Nanobody substitutions against TsaE

The target is the tRNA threonylcarbamoyladenosine biosynthesis protein TsaE from Pseudomonadota.

Target sequence: MAVVAQYDCFLADEAATLNLGQALAAHLAAPLVVWLEGDLGAGKTTLVRGLLRGLGHHGAVKSPTYALVESYRPPNNSMEINHFDLYRFTHPDEWVDAGLDELFHPEAVCLIEWPQQGGSHVPAADLRLALSHAEPGRQLTLSAHSAHAAACLHPLDLSIWQK

Starting nanobody, numbered sequentially along the chain: QVQLQESGGGLVQAGGSLRLSCAASAAIFKNYPLGWYRQAPGKERAAAAAALSDDKTWAADSVKGRFTISRDNAKNTVYLQMNSLKPEDTAVYYCAAYLGGGGFNQYWGQGTQVTVSS

The two are predicted to dock like this:
């Protein structure tokens, strides 16, 4: 499916990344597959932390590099949030061996770091969040690949991050 | 067995209106977002409109202000009201249920032809 909608944002610092994640939280709706793209240290996990904070989660949020997935059911929301990190995959079939398909269901929003490591087993993105270096901060591109992902992003006011 | 069924297509003059219907099974309507896609001759299938709920809807820029998506929860039906139709709106219109697991993981209806004459 081609890109249905795309937005570009500039993130001056970690606080901007957290705040954008928090803004996204109000507009995401299950089921949704989100790919988080970018190099180590690009801010992917910081974006997830902001998102979970916006849904009322107050505990620690770290990338589940060894556990592969960490699941959250934040207060005040019926959505299940499944945060994946596939960085340590040595072969895509580890996806099947770990039974990760079971975490994709009508109440789930799945946030996937390093989706390329799972090859064709990883569900295609509804929403791609791509972080890259930009002087003096980070560029974020939000790309919707389905009509319902575009519907999630449509009411989001990104103007403060587009200056 | 029958999951999505479109109806309401046809031939209409430019400036006219049509309402498409997509009747969904109860399981599909309850659990999955529904949307409308269209495929014009020689083009790829493109998203036209989506409804996450009664209050959370979206329409593509090319049809914004002219097409309105709505839901009838009692009938498990989604509608696409198409006003001010133009010849470039000529396409096969598909209802689709997003099953999760990415943009290609959709259950598609069989499609209904809309033809807008000059």
């Amino acid at each position: 499916m081609a890109v249905v909608a795309q937005y570009d944002c500039f993130l001056a610092d970690e606080a901007a990344t957290l705040n954008l994640g928090q803004a996204l939280a109000a507009h995401l709706a299950a089921p949704l597959v989100v790919w988080l793209e970018g190099d180590l240290g690009a801010g992917k996990t910081t974006l997830v932390r902001g998102l979970l904070r916006g849904l009322g989660h107050h505990g620690a949020v770290k990338s589940p590099t060894y556990a592969l997935v960490e699941s959250y059911r934040p207060p005040n929301n019926s959505m299940e949030i499944n945060h994946f990190d596939l960085y340590r995959f040595t072969h895509p079939d580890e996806w099947v061996d770990a039974g990760l398909d079971e975490l994709f269901h009508p109440e789930a929003v799945c946030l996937i770091e390093w989706p390329q490591q799972g090859g064709s087993h990883v569900p295609a993105a509804d929403l791609r969040l791509a972080l890259s270096h930009a002087e003096p901060g980070r560029q974020l591109t939000l790309s919707a690949h389905s009509a319902h992902a575009a519907a999630c992003l449509h009411p989001l006011d990104l103007s403060i991050w587009q200056k | 067995q029958v999951q999505l069924q479109e109806s309401g297509g046809g031939l209409v003059q430019a400036g006219g209106s049509l309402r498409l219907s997509c009747a969904a099974s109860a399981a599909i309507f309850k659990n999955y977002p529904l949307g409308w896609y269209r495929q014009a001759p020689g083009k790829e299938r493109a998203a036209a409109a989506a409804a996450l709920s009664d209050d959370k809807t979206w329409a593509a820029d090319s049809v914004k202000g002219r097409f309105t998506i709505s839901r009838d929860n009692a009938k498990n039906t989604v509608y696409l009201q198409m006003n001010s139709l133009k010849p470039e709106d000529t396409a096969v219109y598909y209802c689709a249920a997003y099953l999760g697991g990415g943009g290609f993981n959709q259950y598609w209806g069989q499609g209904t032809q809309v033809t807008v004459s000059s």

Every structure and effect described here comes from a computed prediction of the interface, not from measurement.

Round 1 changes glycine 103 to glutamate in the binder's CDR3. The starting design has no reliable placement on the target, so Gly103 has no contacts to assign. The variant is predicted to bind about the same. Its placement is also uncertain, and the starting design remains the baseline.

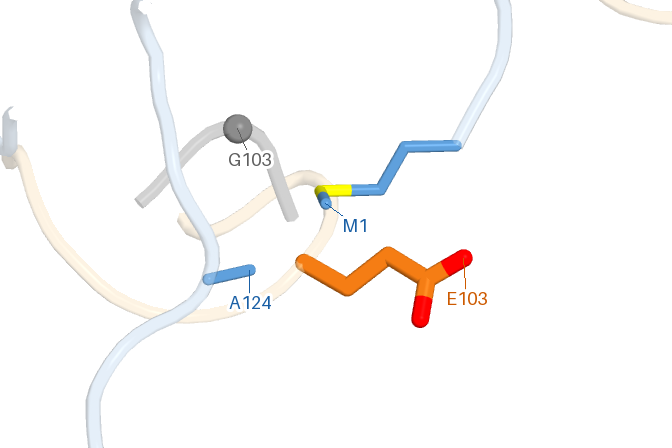
Glycine 103 to glutamate, overlaid near target Met1 and Ala124, with the old residue gray, the new one orange and the target blue. Only one of the repeated predictions is pictured each time, with dashes for its possible hydrogen bonds; the description keeps to bonds found in a majority of the models.

Round 2 changes the same glycine 103 to valine. This design is predicted to bind far better and becomes the baseline. Val103 rests against target Met1, Ala124, Ala125 and Ser146 and makes a backbone-to-backbone hydrogen bond with Ala124. A small, branched hydrophobic side chain may suit this patch and steady the loop in a way that neither glycine nor glutamate does.

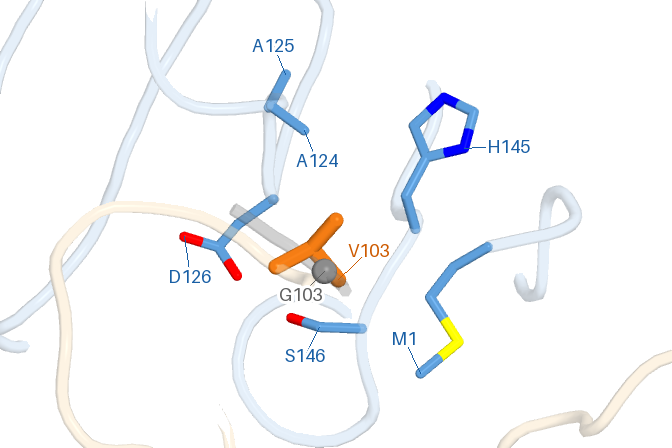
Glycine 103 to valine, with target Met1, Ala124, Ala125 and Ser146.

Round 3 combines lysine 56 to arginine in CDR2 with tyrosine 98 to phenylalanine in CDR3. Lys56 has no lasting contact, while Tyr98 meets target Pro31, Asp126 and His148 and hydrogen bonds to Asp126. The pair is predicted to bind worse and is dropped. Arg56 bonds to the backbone of target His27 and Cys152, and Phe98 lies against Asp126, Ser146 and His148. Binder Gly101 and Gly102 gain backbone bonds to target Asp126, but Val103 loses its hold on target Ala124 and Ala125. Either substitution could be responsible.

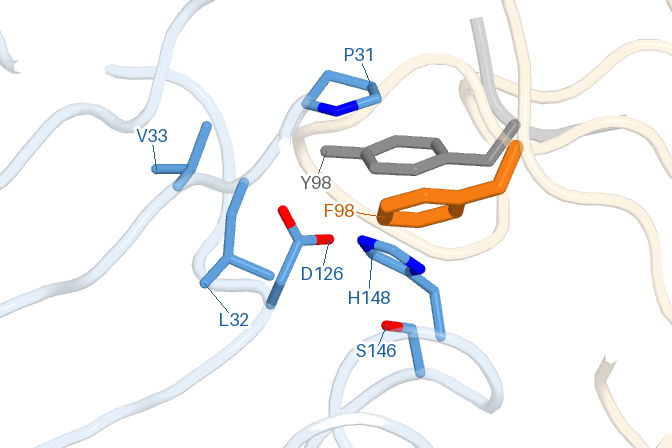
Tyrosine 98 to phenylalanine, with target Pro31, Asp126, Ser146 and His148.

Round 4 pairs tyrosine 98 to phenylalanine with leucine 99 to arginine. Tyr98 again starts bonded to target Asp126, and its neighbor Leu99 has no consistent contact. The variant is predicted to bind better, and both substitutions enter the baseline. Phe98 touches target Pro31, Leu32, Asp126, Ser146 and His148, while Arg99 only grazes Pro31. Binder Gly101 and Gly102 again bond to Asp126, as Val103 leaves target Ala124 and binder Tyr37 leaves target Met1. Removing the tyrosine hydroxyl may free the aspartate for the loop backbone. Those same bonds form in round 3, which casts suspicion on Arg56 there.

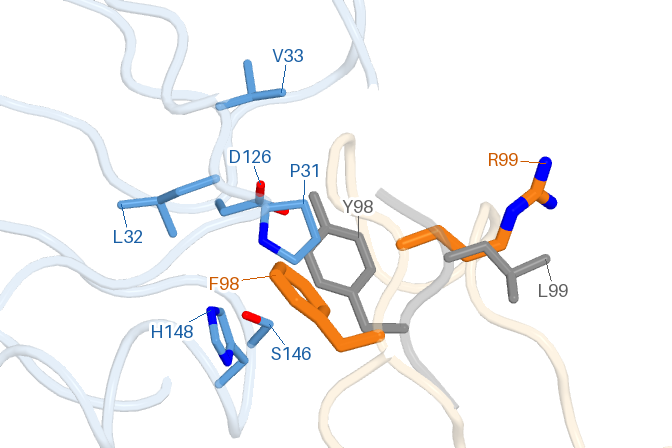
Tyrosine 98 to phenylalanine and leucine 99 to arginine, with target Pro31, Leu32, Asp126 and His148.

Round 5 tries lysine 56 to arginine with glycine 102 to alanine. Lys56 now brushes target Ala26, and the Gly102 backbone bonds to target Asp126. Predicted binding is far worse, so the baseline stays. Arg56 again reaches the backbone of target His27 and Cys152, but Ala102 loses the Asp126 bond and binder Val103 slips off target Ser146. The added methyl may distort the loop, though its effect is not isolated.

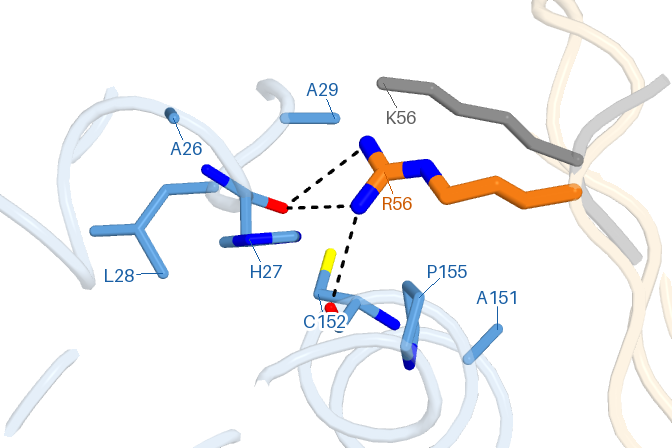
Lysine 56 to arginine, with target Ala26, His27, Cys152 and Pro155.

Round 6 changes phenylalanine 98 to tryptophan and valine 103 to proline. Phe98 sits among target Pro31, Leu32, Asp126, Ser146 and His148, and Val103 touches Ser146. The design is predicted to bind far worse and is set aside. Trp98 hydrogen bonds to Asp126 and keeps His148 but gives up the rest, while Pro103 makes no stable contact. The larger ring may fit poorly, and proline may bend the loop unfavorably.

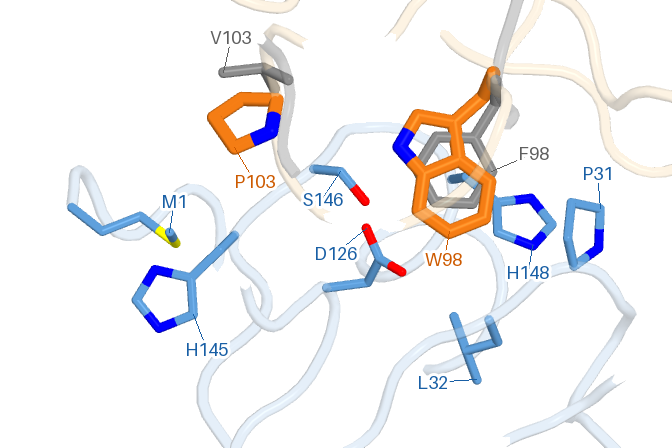
Phenylalanine 98 to tryptophan and valine 103 to proline, with target Pro31, Asp126, Ser146 and His148.

Round 7 reverts phenylalanine 98 to tyrosine and valine 103 to glycine, starting from those same contacts. Together they are predicted to bind far worse, and neither is kept. Tyr98 recovers its bond to target Asp126 but loses Pro31, Leu32 and Ser146. Gly103 makes a backbone bond with target His145. The new hydrogen bonds apparently do not repay the lost packing.

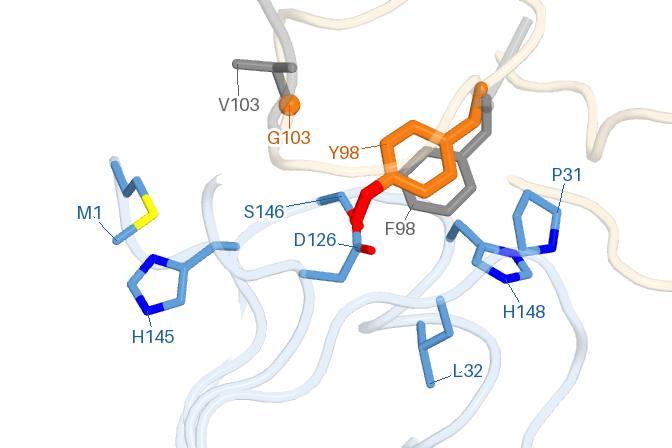
Phenylalanine 98 to tyrosine and valine 103 to glycine, with target Asp126, His145, Ser146 and His148.

Round 8 changes proline 33 to phenylalanine in CDR1 and tryptophan 58 to phenylalanine in CDR2. Pro33 touches target Pro31 and His148, and Trp58 covers target Val4, Ala147, Ala150, Ala151 and His154. The variant is predicted to bind far worse and is discarded. It has no dependable pose from which to read contacts. Crowding at 33 and reduced coverage of the target helix at 58 are both plausible.

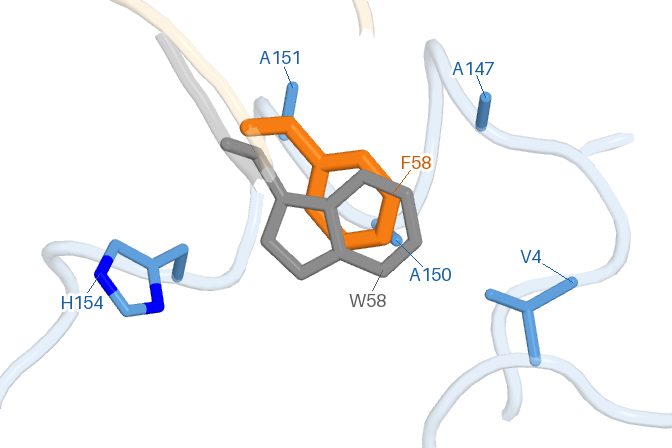
Tryptophan 58 to phenylalanine, overlaid on the baseline pose with target Val4, Ala147, Ala150, Ala151 and His154.

Round 9 joins asparagine 31 to tryptophan in CDR1 with phenylalanine 98 to tyrosine. Asn31 just reaches target Pro106, and Phe98 occupies its site between target Pro31 and His148. Binding is predicted to be far worse, leaving the baseline unchanged. Trp31 only skims target Pro106 and Glu107, while Tyr98 bonds to Asp126 and loses Leu32 and Ser146. The large indole seems to add little packing to offset that loss.

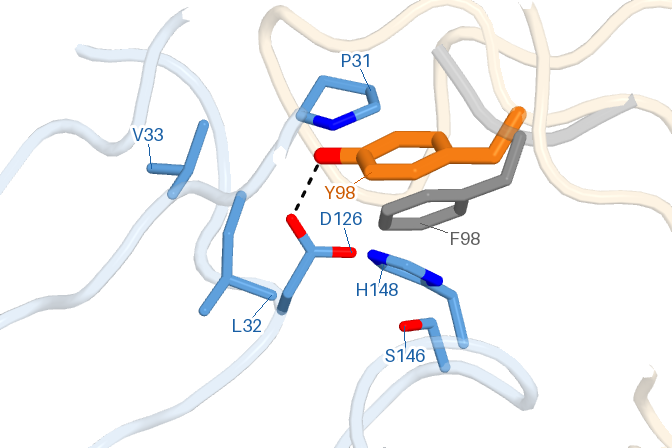
Phenylalanine 98 to tyrosine, with target Pro31, Leu32, Asp126 and Ser146.

Round 10 changes leucine 52 to isoleucine and tryptophan 58 to tyrosine, both in CDR2. Leu52 lies on target His148, Ala151 and Cys152, and Trp58 spans the same helix from Ala147 to His154. This pair is predicted to bind worse and is not kept. Ile52 retains the leucine's partners, but Tyr58 no longer reaches Ala147. The smaller ring is the likelier cause, although altered branching at 52 could contribute.

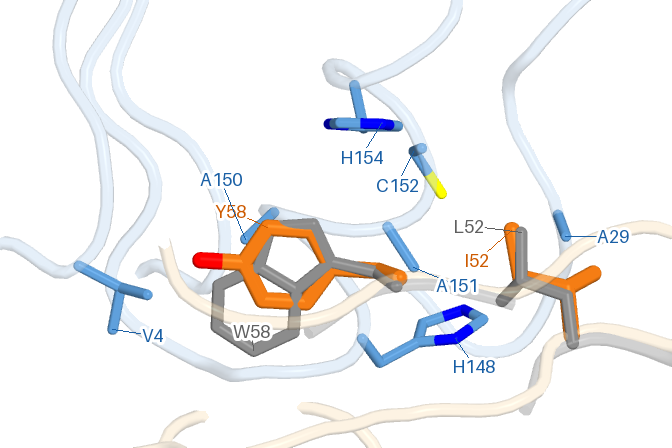
Leucine 52 to isoleucine and tryptophan 58 to tyrosine, with target Val4, His148, Ala151, Cys152 and His154.

Round 11 takes glycine 102 to alanine and valine 103 to glycine. Gly102 bonds to target Asp126, and Val103 leans on target Ser146. The variant is predicted to bind far worse, and the baseline holds. Neither new residue keeps a steady contact, suggesting that this stretch of CDR3 loses the shape that presents its backbone to the aspartate.

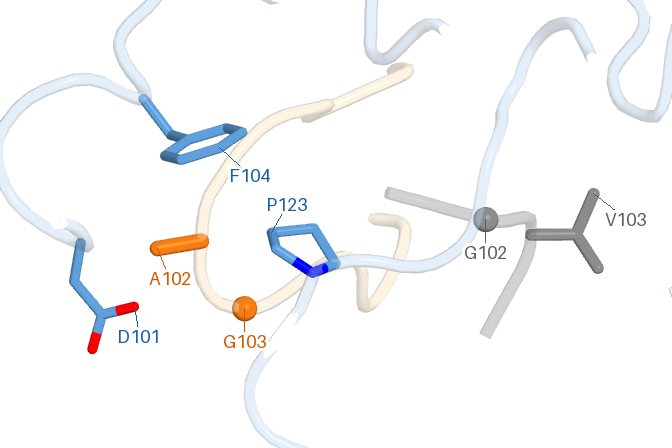
Glycine 102 to alanine and valine 103 to glycine, overlaid near target Asp101, Phe104 and Pro123.

Round 12 changes proline 33 to tyrosine and leucine 52 to asparagine. Both old residues touch target His148, with Pro33 also on target Pro31 and Leu52 on Ala151 and Cys152. Predicted to bind far worse, the design is dropped. It cannot be placed with confidence. A bulky ring at 33 may not fit, and a polar amide at 52 may suit the largely nonpolar helix face poorly.

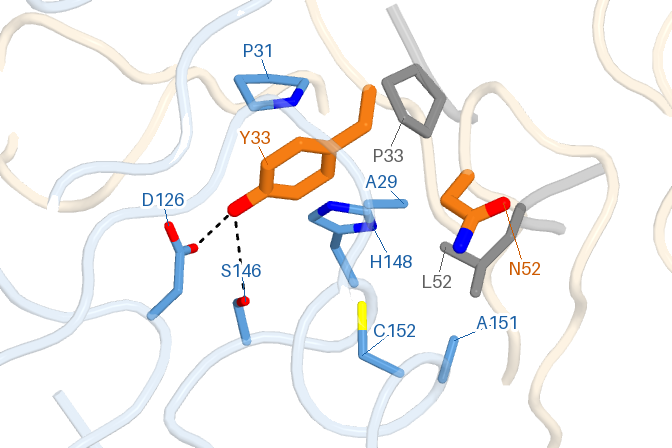
Proline 33 to tyrosine and leucine 52 to asparagine, with target Pro31, His148, Ala151 and Cys152.

Round 13 makes one substitution, phenylalanine 98 to tyrosine, where the ring contacts target Pro31, Leu32, Asp126, Ser146 and His148. The result is predicted to bind far worse, so Phe98 stays. Tyr98 adds a hydrogen bond to Asp126 and loses only Leu32. This isolates the hydroxyl as costly and suggests that Arg99 alone does not explain round 4. A polar group may be hard to bury here, or it may compete with the loop backbone for Asp126.

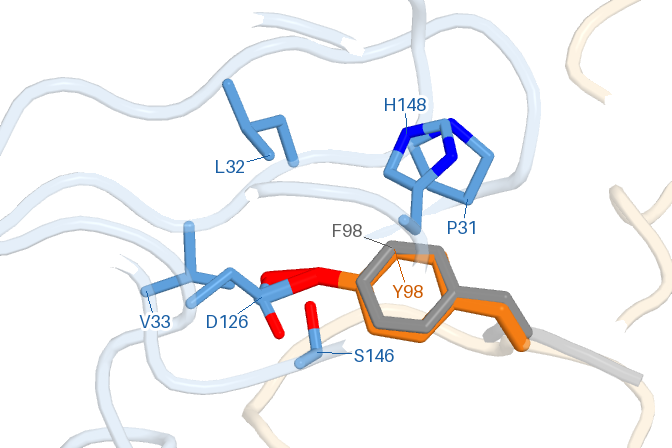
Phenylalanine 98 to tyrosine, with target Pro31, Leu32, Val33, Asp126 and His148.

Round 14 changes glycine 101 to isoleucine and glycine 102 to tryptophan. Both glycines bond to target Asp126 through their backbones. The variant is predicted to bind far worse and is rejected. No trustworthy pose emerges. The turn probably needs the close approach or backbone angles that glycine allows, though the two positions are not separated here.

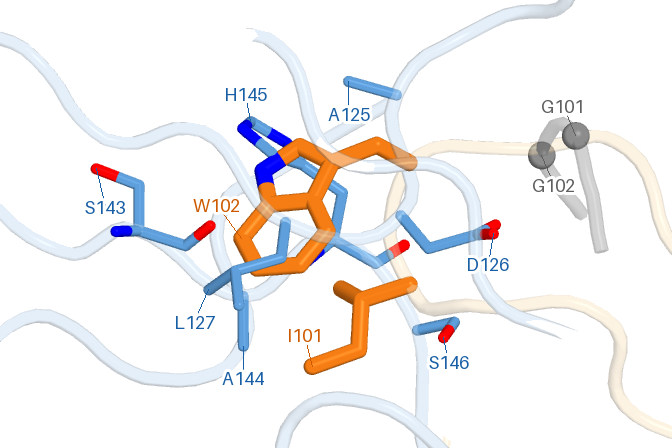
Glycine 101 to isoleucine and glycine 102 to tryptophan, overlaid on the baseline pose with target Ala125, Asp126 and His145.

Round 15 combines tyrosine 32 to phenylalanine in CDR1 with glycine 102 to alanine. Tyr32 rests on target Pro106, and Gly102 bonds to target Asp126. The prediction is far worse binding, and the baseline stands. Again the binder has no reliable placement. Every variant carrying Ala102 fares badly, which implicates that substitution, but a role for the Tyr32 hydroxyl remains possible.

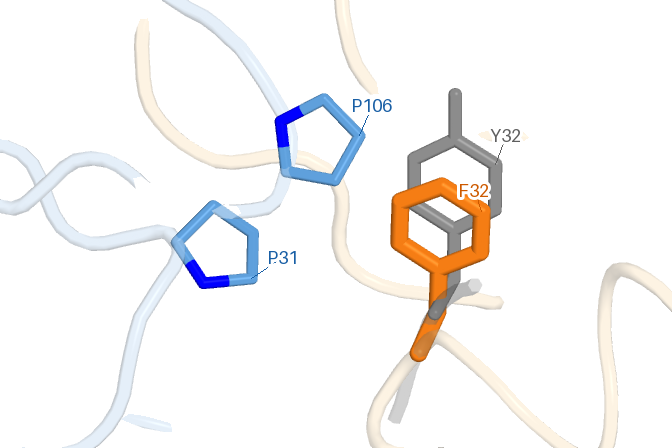
Tyrosine 32 to phenylalanine, with target Pro31 and Pro106.

Round 16 changes leucine 34 to methionine in CDR1 and phenylalanine 104 to proline in CDR3. Neither old residue touches the target consistently. The design is predicted to bind better and becomes the baseline. Pro104 settles against target Ala124, while Met34 has no steady contact. Binder Tyr32 gains target Pro31, and Val103 loses target Ser146. Proline may stiffen the loop and methionine may adjust CDR1 from within, but neither can be credited alone.

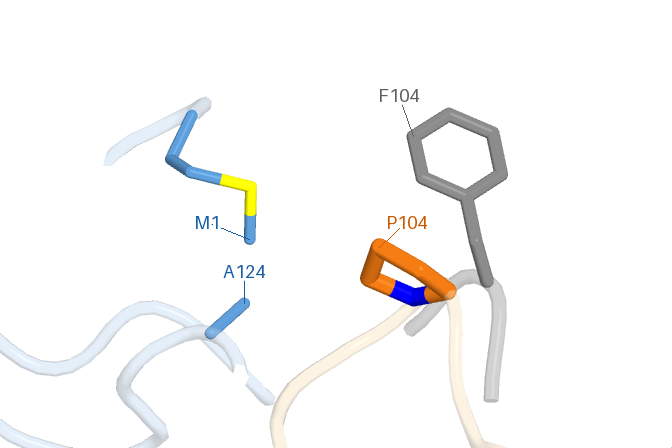
Phenylalanine 104 to proline, with target Met1 and Ala124.

The best design overall is that of round 16, carrying Met34, Phe98, Arg99, Val103 and Pro104. It is predicted to bind far better than the start, with a confidently modelled interface.

Final sequence: QVQLQESGGGLVQAGGSLRLSCAASAAIFKNYPMGWYRQAPGKERAAAAAALSDDKTWAADSVKGRFTISRDNAKNTVYLQMNSLKPEDTAVYYCAAFRGGGVPNQYWGQGTQVTVSS

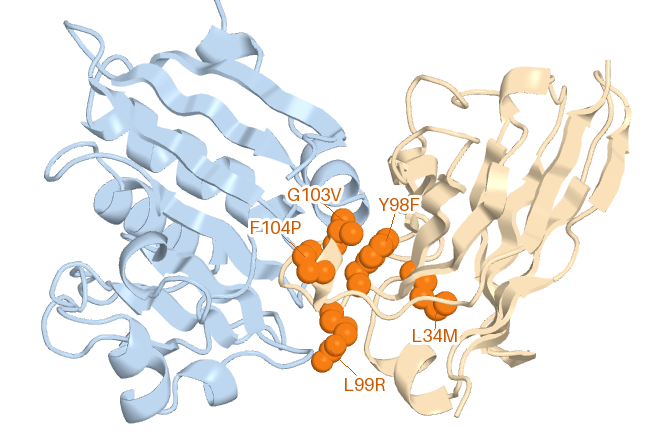
The final complex, with the target pale blue, the binder pale orange and side chains that differ from the start as orange spheres.

The predictions favor a binder that covers the target helix from Ala147 to His154 with mostly nonpolar side chains. On the binder, that means a broad tryptophan at 58, an aliphatic leucine at 52, a compact proline at 33 and a hydroxyl-free phenylalanine at 98. Binder Ala47, Ala50 and Tyr37 surround target Ala147, with Tyr37 bonding to its backbone. Binder Asn31 and Tyr32 lie against target Pro106, and Tyr32 also meets target Pro31.

In CDR3, the predictions favor glycines at 101 and 102, whose backbones engage target Asp126, and proline at 104 against target Ala124, a substitution tested only alongside Met34. Valine at 103 gives a large predicted gain on its own yet has no steady contact in the final design, so it may serve to shape the loop. Tyrosine at 98 is the clearest thing to avoid. On the weaker evidence of paired substitutions, the predictions also disfavor tryptophan at 98, side chains at 101 or 102, proline at 103, aromatic rings at 33, smaller rings at 58, asparagine at 52 and arginine at 56.